Q: The target is an MmcQ/YjbR family DNA-binding protein from Alphaproteobacteria, or possibly one domain of it: MATLEDLRRLSLALPGAHEVAYKGDPWFNVGKKTFALFTDGRAIMKLDRGRQELLFEVRPQTFARCKVATVHWSWVELDHLDEAELGELVLEAWSQIVPKKVSRPFLGR

The starting binder is a nanobody, numbered sequentially along its chain: DVQLVESGGGLVQAGGSLRLSCAASGFTFSDKSMYWGRQAPGKGREWVSGITSSGGYTYYASSVKGRFTISRDNAKNTLYLQMNNLKPEDTALYYCATRRKGYRVAEEGGAYWGQGTQVTVSS

A model of the two together, with the target as the first chain:
Amino acid sequence: MATLEDLRRLSLALPGAHEVAYKGDPWFNVGKKTFALFTDGRAIMKLDRGRQELLFEVRPQTFARCKVATVHWSWVELDHLDEAELGELVLEAWSQIVPKKVSRPFLGR
Amino acid sequence: DVQLVESGGGLVQAGGSLRLSCAASGFTFSDKSMYWGRQAPGKGREWVSGITSSGGYTYYASSVKGRFTISRDNAKNTLYLQMNNLKPEDTALYYCATRRKGYRVAEEGGAYWGQGTQVTVSS
């Protein structure tokens, strides 16, 4: 089961990623853009709309649309994931906010 | 109205491959995300894979990732599941599904389902 510490470690391993505190909660950014954060016992992660469509349908207990943010944000229950699953999601979230020339070598595309 | 007909199941030895097909009718196939689910004897149903209407994104359960490949041919209204390196634990009834309007696909009564095609993997 994945934890906030797994989210932190996986996020900070990515190019340009750093952590900021906002109202006591950890936010994971590249520059001024955020790709993941942890608040109220859950993560919020920036995911592609196509990914969200599938995940919200097949794993609604784990993934939910974040109504208080843009359509690209999802609530994520970390303790429903293993580390490998979390790593894939973190990589996708980070890739949403960096240029494709930066992310492409990491995505194998 | 909505009809989903699975085919391509059968008996195969461990390590083998099968390709499942799902013929769809009664709706605009190219507008709908499609899913494969399975149910093993004595176990609950699980989602195996999903694909967006354009095919641009896919989902795989961790137990099948790297071995199974979902695809679709919107011109033929057909969904596919390529299953490689099959294991005895893959033995199940495999069915395709699409979401009913106004529901989530995982919700009780929230999907149209086919009757399924049996896959049996012997060791």

Where does it sit?

A: Every structure and binding outcome here comes from computation, not experiment. The site centres on a target helix running from G50 to V58, where hydrophobic L54, L55 and V58 lie among charged R51, E53 and E57. Target loop residues D48, R59 and P60 flank it. All three binder CDRs and part of the framework reach this surface. Each variant is built on the template, the best design so far.

Q: What does S33L+V105R do?

A: Computed binding is about level, so the template stays. In CDR1, S33 hydrogen-bonds to target E53, whereas leucine rests against E53 and L54. In CDR3, V105 already touches target E57, and arginine adds a salt bridge to it. Elsewhere, binder Y57 loses its hydrogen bond to target D48, so gains and losses may cancel.

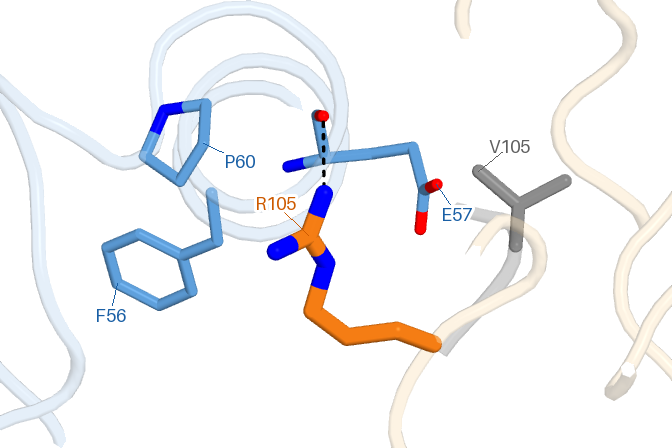
V105R near target F56, E57 and P60, with the old binder laid onto the new pose; old side chains are gray, new ones orange and target residues blue. Here and below, any dashes link polar atoms that lie close in one sampled model; some don't hold up in repeat predictions, and the text doesn't count them.

Q: And Y35D+Y103H?

A: This pair is predicted to diminish binding sharply, and the binder cannot be placed reliably. Y35 in CDR1 lies against target L54, E57 and V58, while Y103 in CDR3 has no stable contact. Putting aspartate beside hydrophobic and acidic residues is the likelier problem, though neither mutation is isolated.

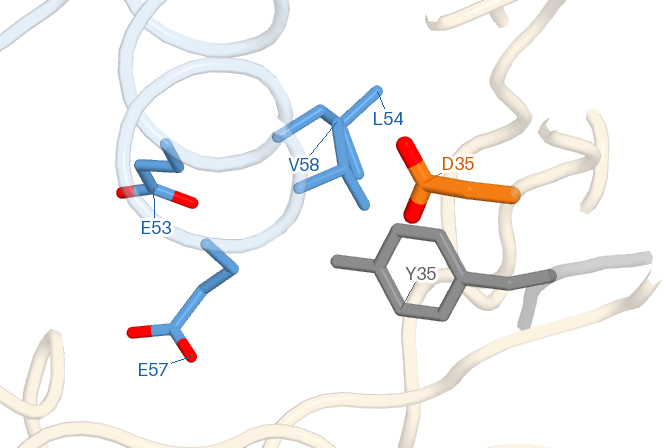
Y35D beside target E53, L54, E57 and V58.

Q: What about Y59I in CDR2?

A: Predicted binding hardly moves, and the template keeps tyrosine. Its ring spans target L54, L55, V58 and R59, whereas isoleucine reaches only the leucines. Covering those may be enough here.

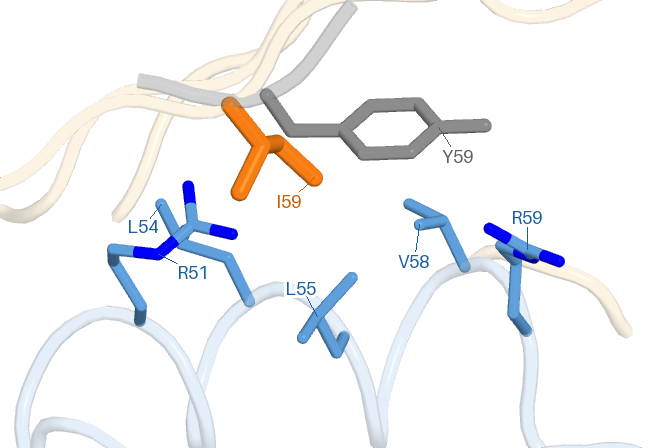
Y59I with target R51, L54, L55, V58 and R59.

Q: How does Y103G fare?

A: Computed binding goes up, and this variant becomes the template. The tyrosine has no lasting partner and glycine only grazes target E57, so direct contacts do not explain the gain. Glycine may let CDR3 settle into a more suitable shape.

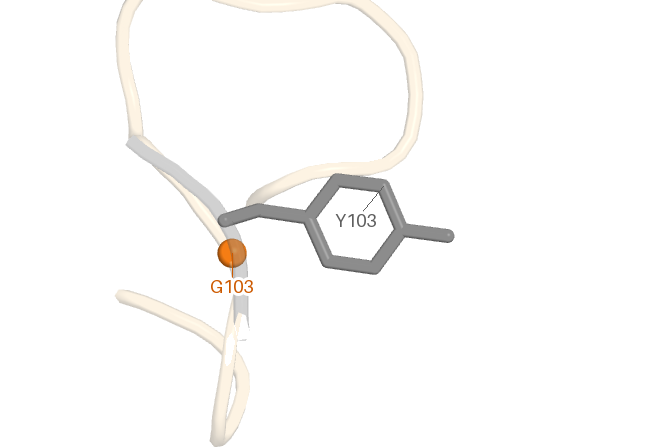
Y103G, with no target residue close enough to draw.

Q: What happens with S33R+R104W?

A: Computed binding goes down steeply, leaving no dependable pose. In the template, binder S33 hydrogen-bonds to target E53, while R104 in CDR3 bonds to the target F56 backbone and forms a salt bridge with E57. Arginine may be too large at 33, and tryptophan cannot supply the charge at 104. Either could be responsible.

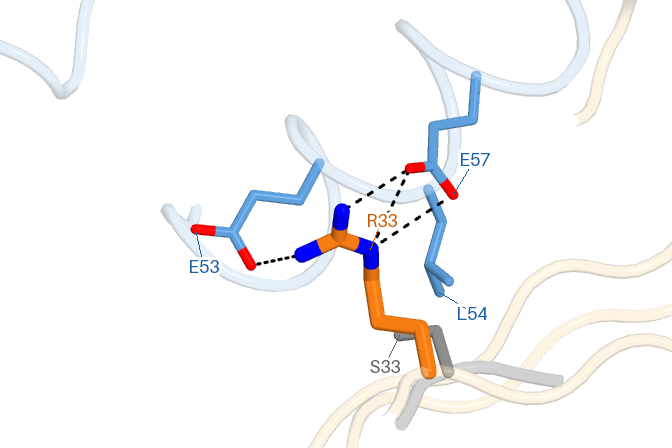
S33R near target E53, L54 and E57.

Q: And T52Q+Y57K, both in CDR2?

A: Together they are predicted to diminish binding. T52 touches target G50 and L54, but glutamine keeps only G50. Lysine loses the tyrosine's hydrogen bond to target D48 and brings positive charge close to target R51. Repulsion and poorer hydrophobic cover may both contribute.

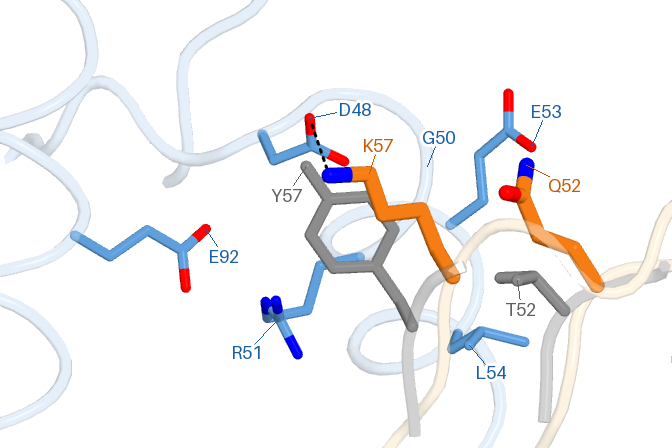
T52Q+Y57K among target D48, G50, R51 and L54.

Q: What does V105W do?

A: Computed binding goes down. Valine nestles against target E57 and hydrogen-bonds to it through the backbone. Tryptophan still bonds to E57 but loses the close fit. Binder T58 also loses its backbone bond to target R51, and binder A106 leaves target P60, suggesting that the bulky ring shifts the binder.

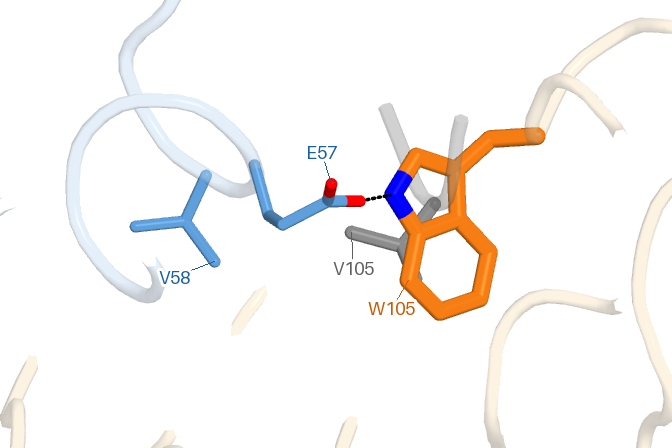
V105W beside target E57 and V58.

Q: How about S33A+R104P+A106S?

A: The variant is predicted to diminish binding greatly. Alanine removes the hydrogen bond to target E53, proline removes the bonds to target F56 and E57, and serine gives up the contact with target P60. All three new residues merely brush the surface, and binder T58 loses its bond to target R51. The losses cannot be pinned on one mutation.

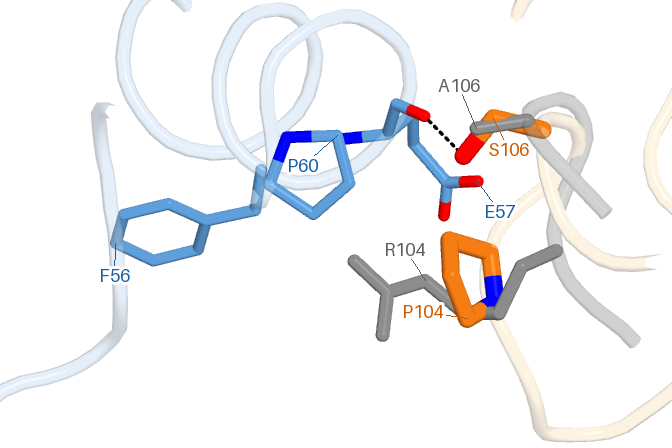
R104P+A106S near target F56, E57 and P60.

Q: What about G103I?

A: Computed binding goes down. Both residues only skim target E57, and binder R104 even gains contact with it, so the contacts leave the drop unexplained. A branched side chain may restrict a loop shape that glycine allows.

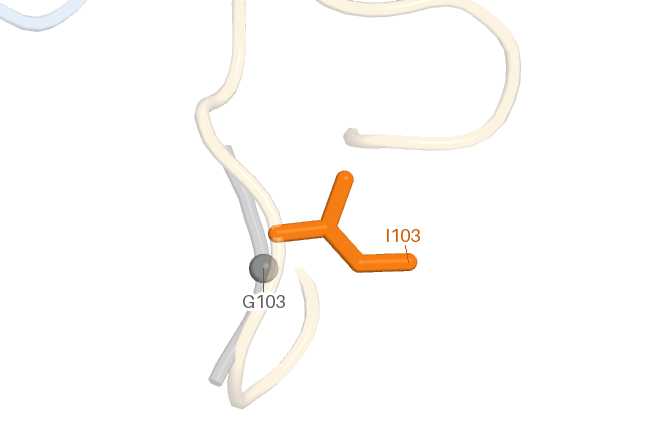
G103I, with no target residue within drawing range.

Q: And S33M+T58V+R99Y?

A: A large fall in binding is predicted, with no trustworthy placement. In the template, binder S33 bonds to target E53, the T58 backbone in CDR2 bonds to target R51, and R99 in CDR3 forms a salt bridge with target E57. Valine could keep a backbone bond, so added bulk at 33 or an uncharged ring at 99 seems more suspect.

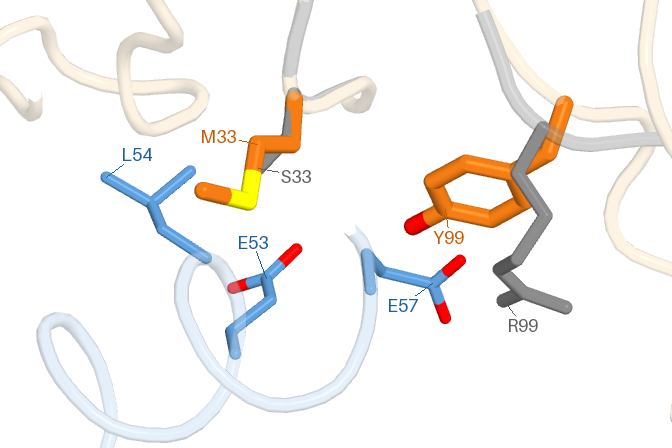
S33M+R99Y near target E53, L54 and E57, with the variant laid onto the earlier pose.

Q: What comes of T52V+Y57S?

A: The pair is predicted to boost binding, and both mutations enter the template. Valine resembles threonine in shape and keeps its contacts with target G50 and L54, offering a methyl in place of a hydroxyl, which may suit the leucine. Serine retains the hydrogen bond to target D48 and the contact with target G50, suggesting that the tyrosine ring is dispensable. Their separate contributions are unknown.

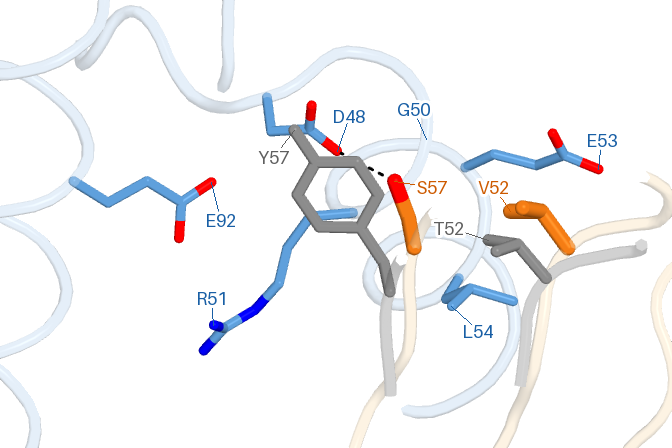
T52V+Y57S with target D48, G50, R51 and L54.

Q: How does R99K+R104P+A106G fare?

A: Computed binding goes down drastically, and no reliable pose emerges. In the template, binder R99 pairs with target E57, and binder R104 bonds to the target F56 backbone. Binder A106 touches target P60 and bonds backbone to backbone with E57. Rigid proline and flexible glycine may together disturb this stretch of CDR3.

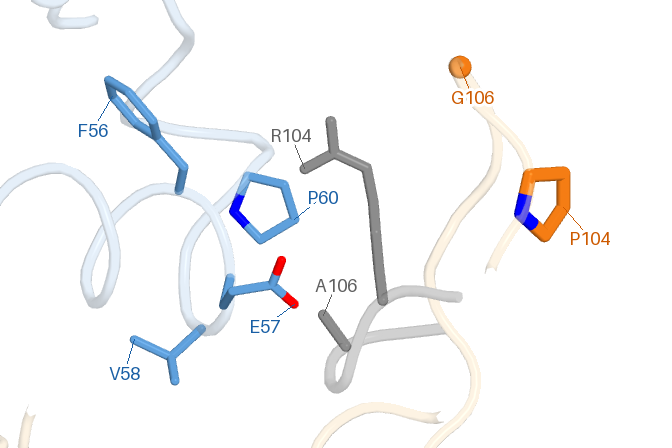
R104P+A106G near target F56, E57, V58 and P60, with the variant laid onto the earlier pose.

Q: And R99K alone?

A: Predicted binding is essentially unchanged, so the template keeps arginine. Lysine makes the same salt bridge to target E57. That points toward the mutations at 104 and 106 as the source of the preceding drop.

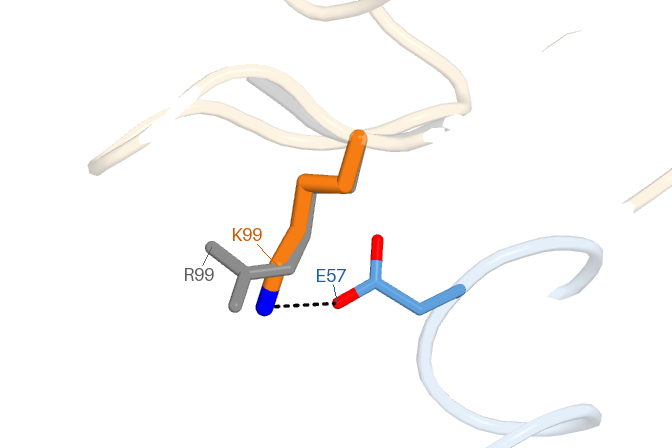
R99K beside target E57.

Q: What about Y59I+R99K+E107D?

A: Computed binding goes up, making this the template. Isoleucine keeps target L54 and L55, gives up V58 and R59, and adds R51, while binder framework residue W47 picks up target R59. Binder K99 now touches target E57 without a salt bridge, and binder R104 trades its bond to target F56 for contact with E57 and P60. Neither acid at CDR3 position 107 holds a steady contact. Y59I and R99K are each neutral on earlier templates, so the gain may reflect E107D or the combination.

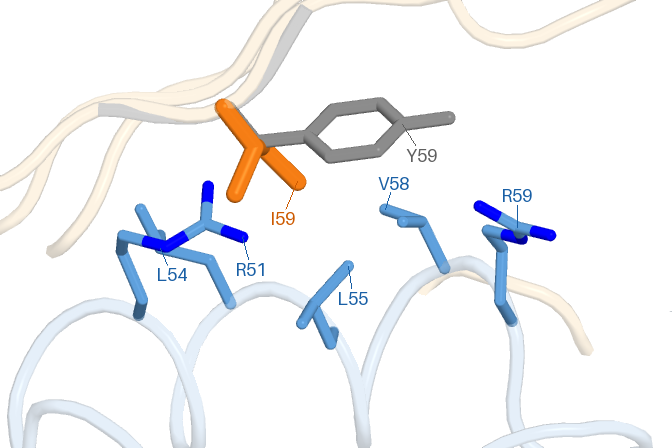
Y59I against target R51, L54, L55, V58 and R59.

Q: What does G103V+V105P do?

A: It is predicted to diminish binding. V105 touches target E57 and V58 and makes a backbone hydrogen bond to E57, but neither new residue stays in contact. Binder R104 also leaves target E57 and P60, and binder A106 loses its backbone bond. Proline lacks a backbone NH and valine is less flexible than glycine, so both may pull the loop out of position.

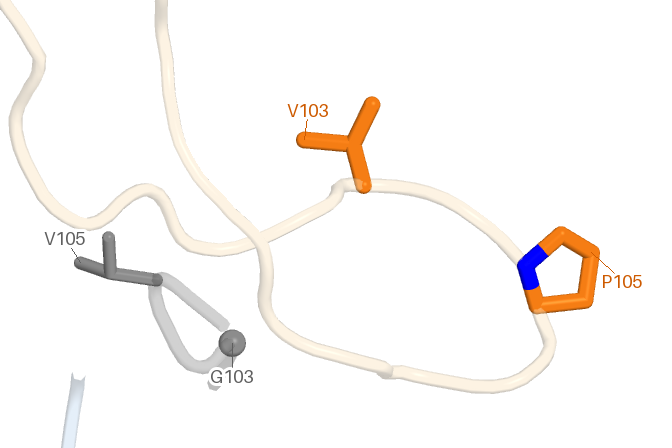
G103V+V105P, with the old binder laid onto the new pose and no target residue near enough to draw.

Q: What if I59Y restores the tyrosine?

A: Computed binding goes down, so isoleucine stays. Tyrosine regains target V58 and R59, but binder W47 loses R59 and binder T58 loses its bond to target R51. Binder K65 also ends up near the like-charged R51. Since the two residues tie in the starting design, isoleucine's advantage appears to depend on the other mutations.

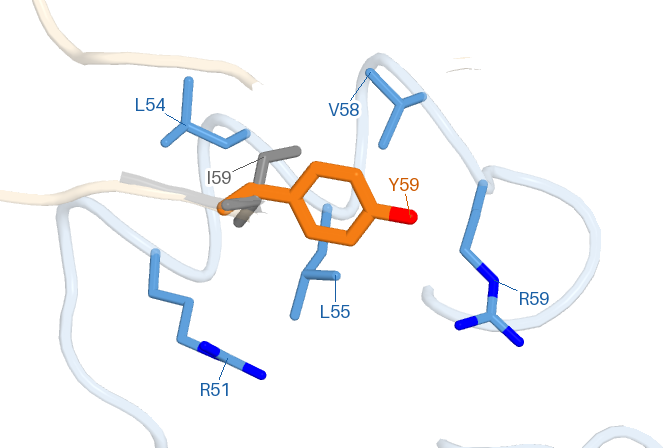
I59Y with target R51, L54, L55, V58 and R59.

Q: And G50R+K99G?

A: This variant is predicted to diminish binding severely, and its pose is unresolved. Binder G50, in CDR2, lightly touches target L54 and probably leaves little room for arginine. Glycine at 99 removes the side chain lying against target E57. The two effects cannot be separated.

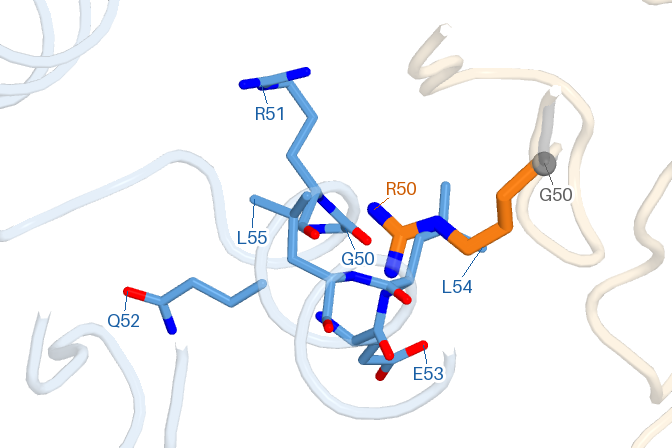
Binder G50R near target G50, R51, E53, L54 and L55, with the variant laid onto the earlier pose.

Q: Which design is best overall?

A: The one carrying T52V+Y57S+Y59I+R99K+Y103G+E107D, whose modelled interface is confident and whose predicted binding is far better than the start's: DVQLVESGGGLVQAGGSLRLSCAASGFTFSDKSMYWGRQAPGKGREWVSGIVSSGGSTIYASSVKGRFTISRDNAKNTLYLQMNNLKPEDTALYYCATKRKGGRVADEGGAYWGQGTQVTVSS

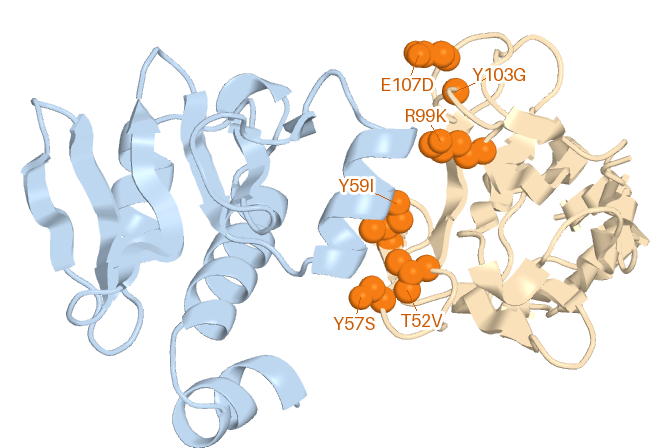
The whole final complex, with the target pale blue, the binder pale orange and side chains that differ from the start as orange spheres.

Q: What does this target want from a binder?

A: The predictions favor hydrophobic cover over target L54, L55 and V58, supplied by the binder's aromatic Y35 and W47 and branched V52 and I59. Polar contacts surround it: binder S57 offers a hydroxyl to target D48, the binder T58 backbone meets target R51, and binder K65 pairs with target E88.

In CDR3, they favor glycine at 103, lysine or arginine at 99, arginine at 104, and compact V105 and A106, whose backbones bond to target E57. Arginine at 105 is tolerated alongside leucine at 33.

They disfavor isoleucine at binder position 103 and tryptophan at 105. Less certainly, because the mutations come in combinations, they argue against proline at 104 or 105, aspartate at 35, lysine at 57, and arginine at 33 or 50.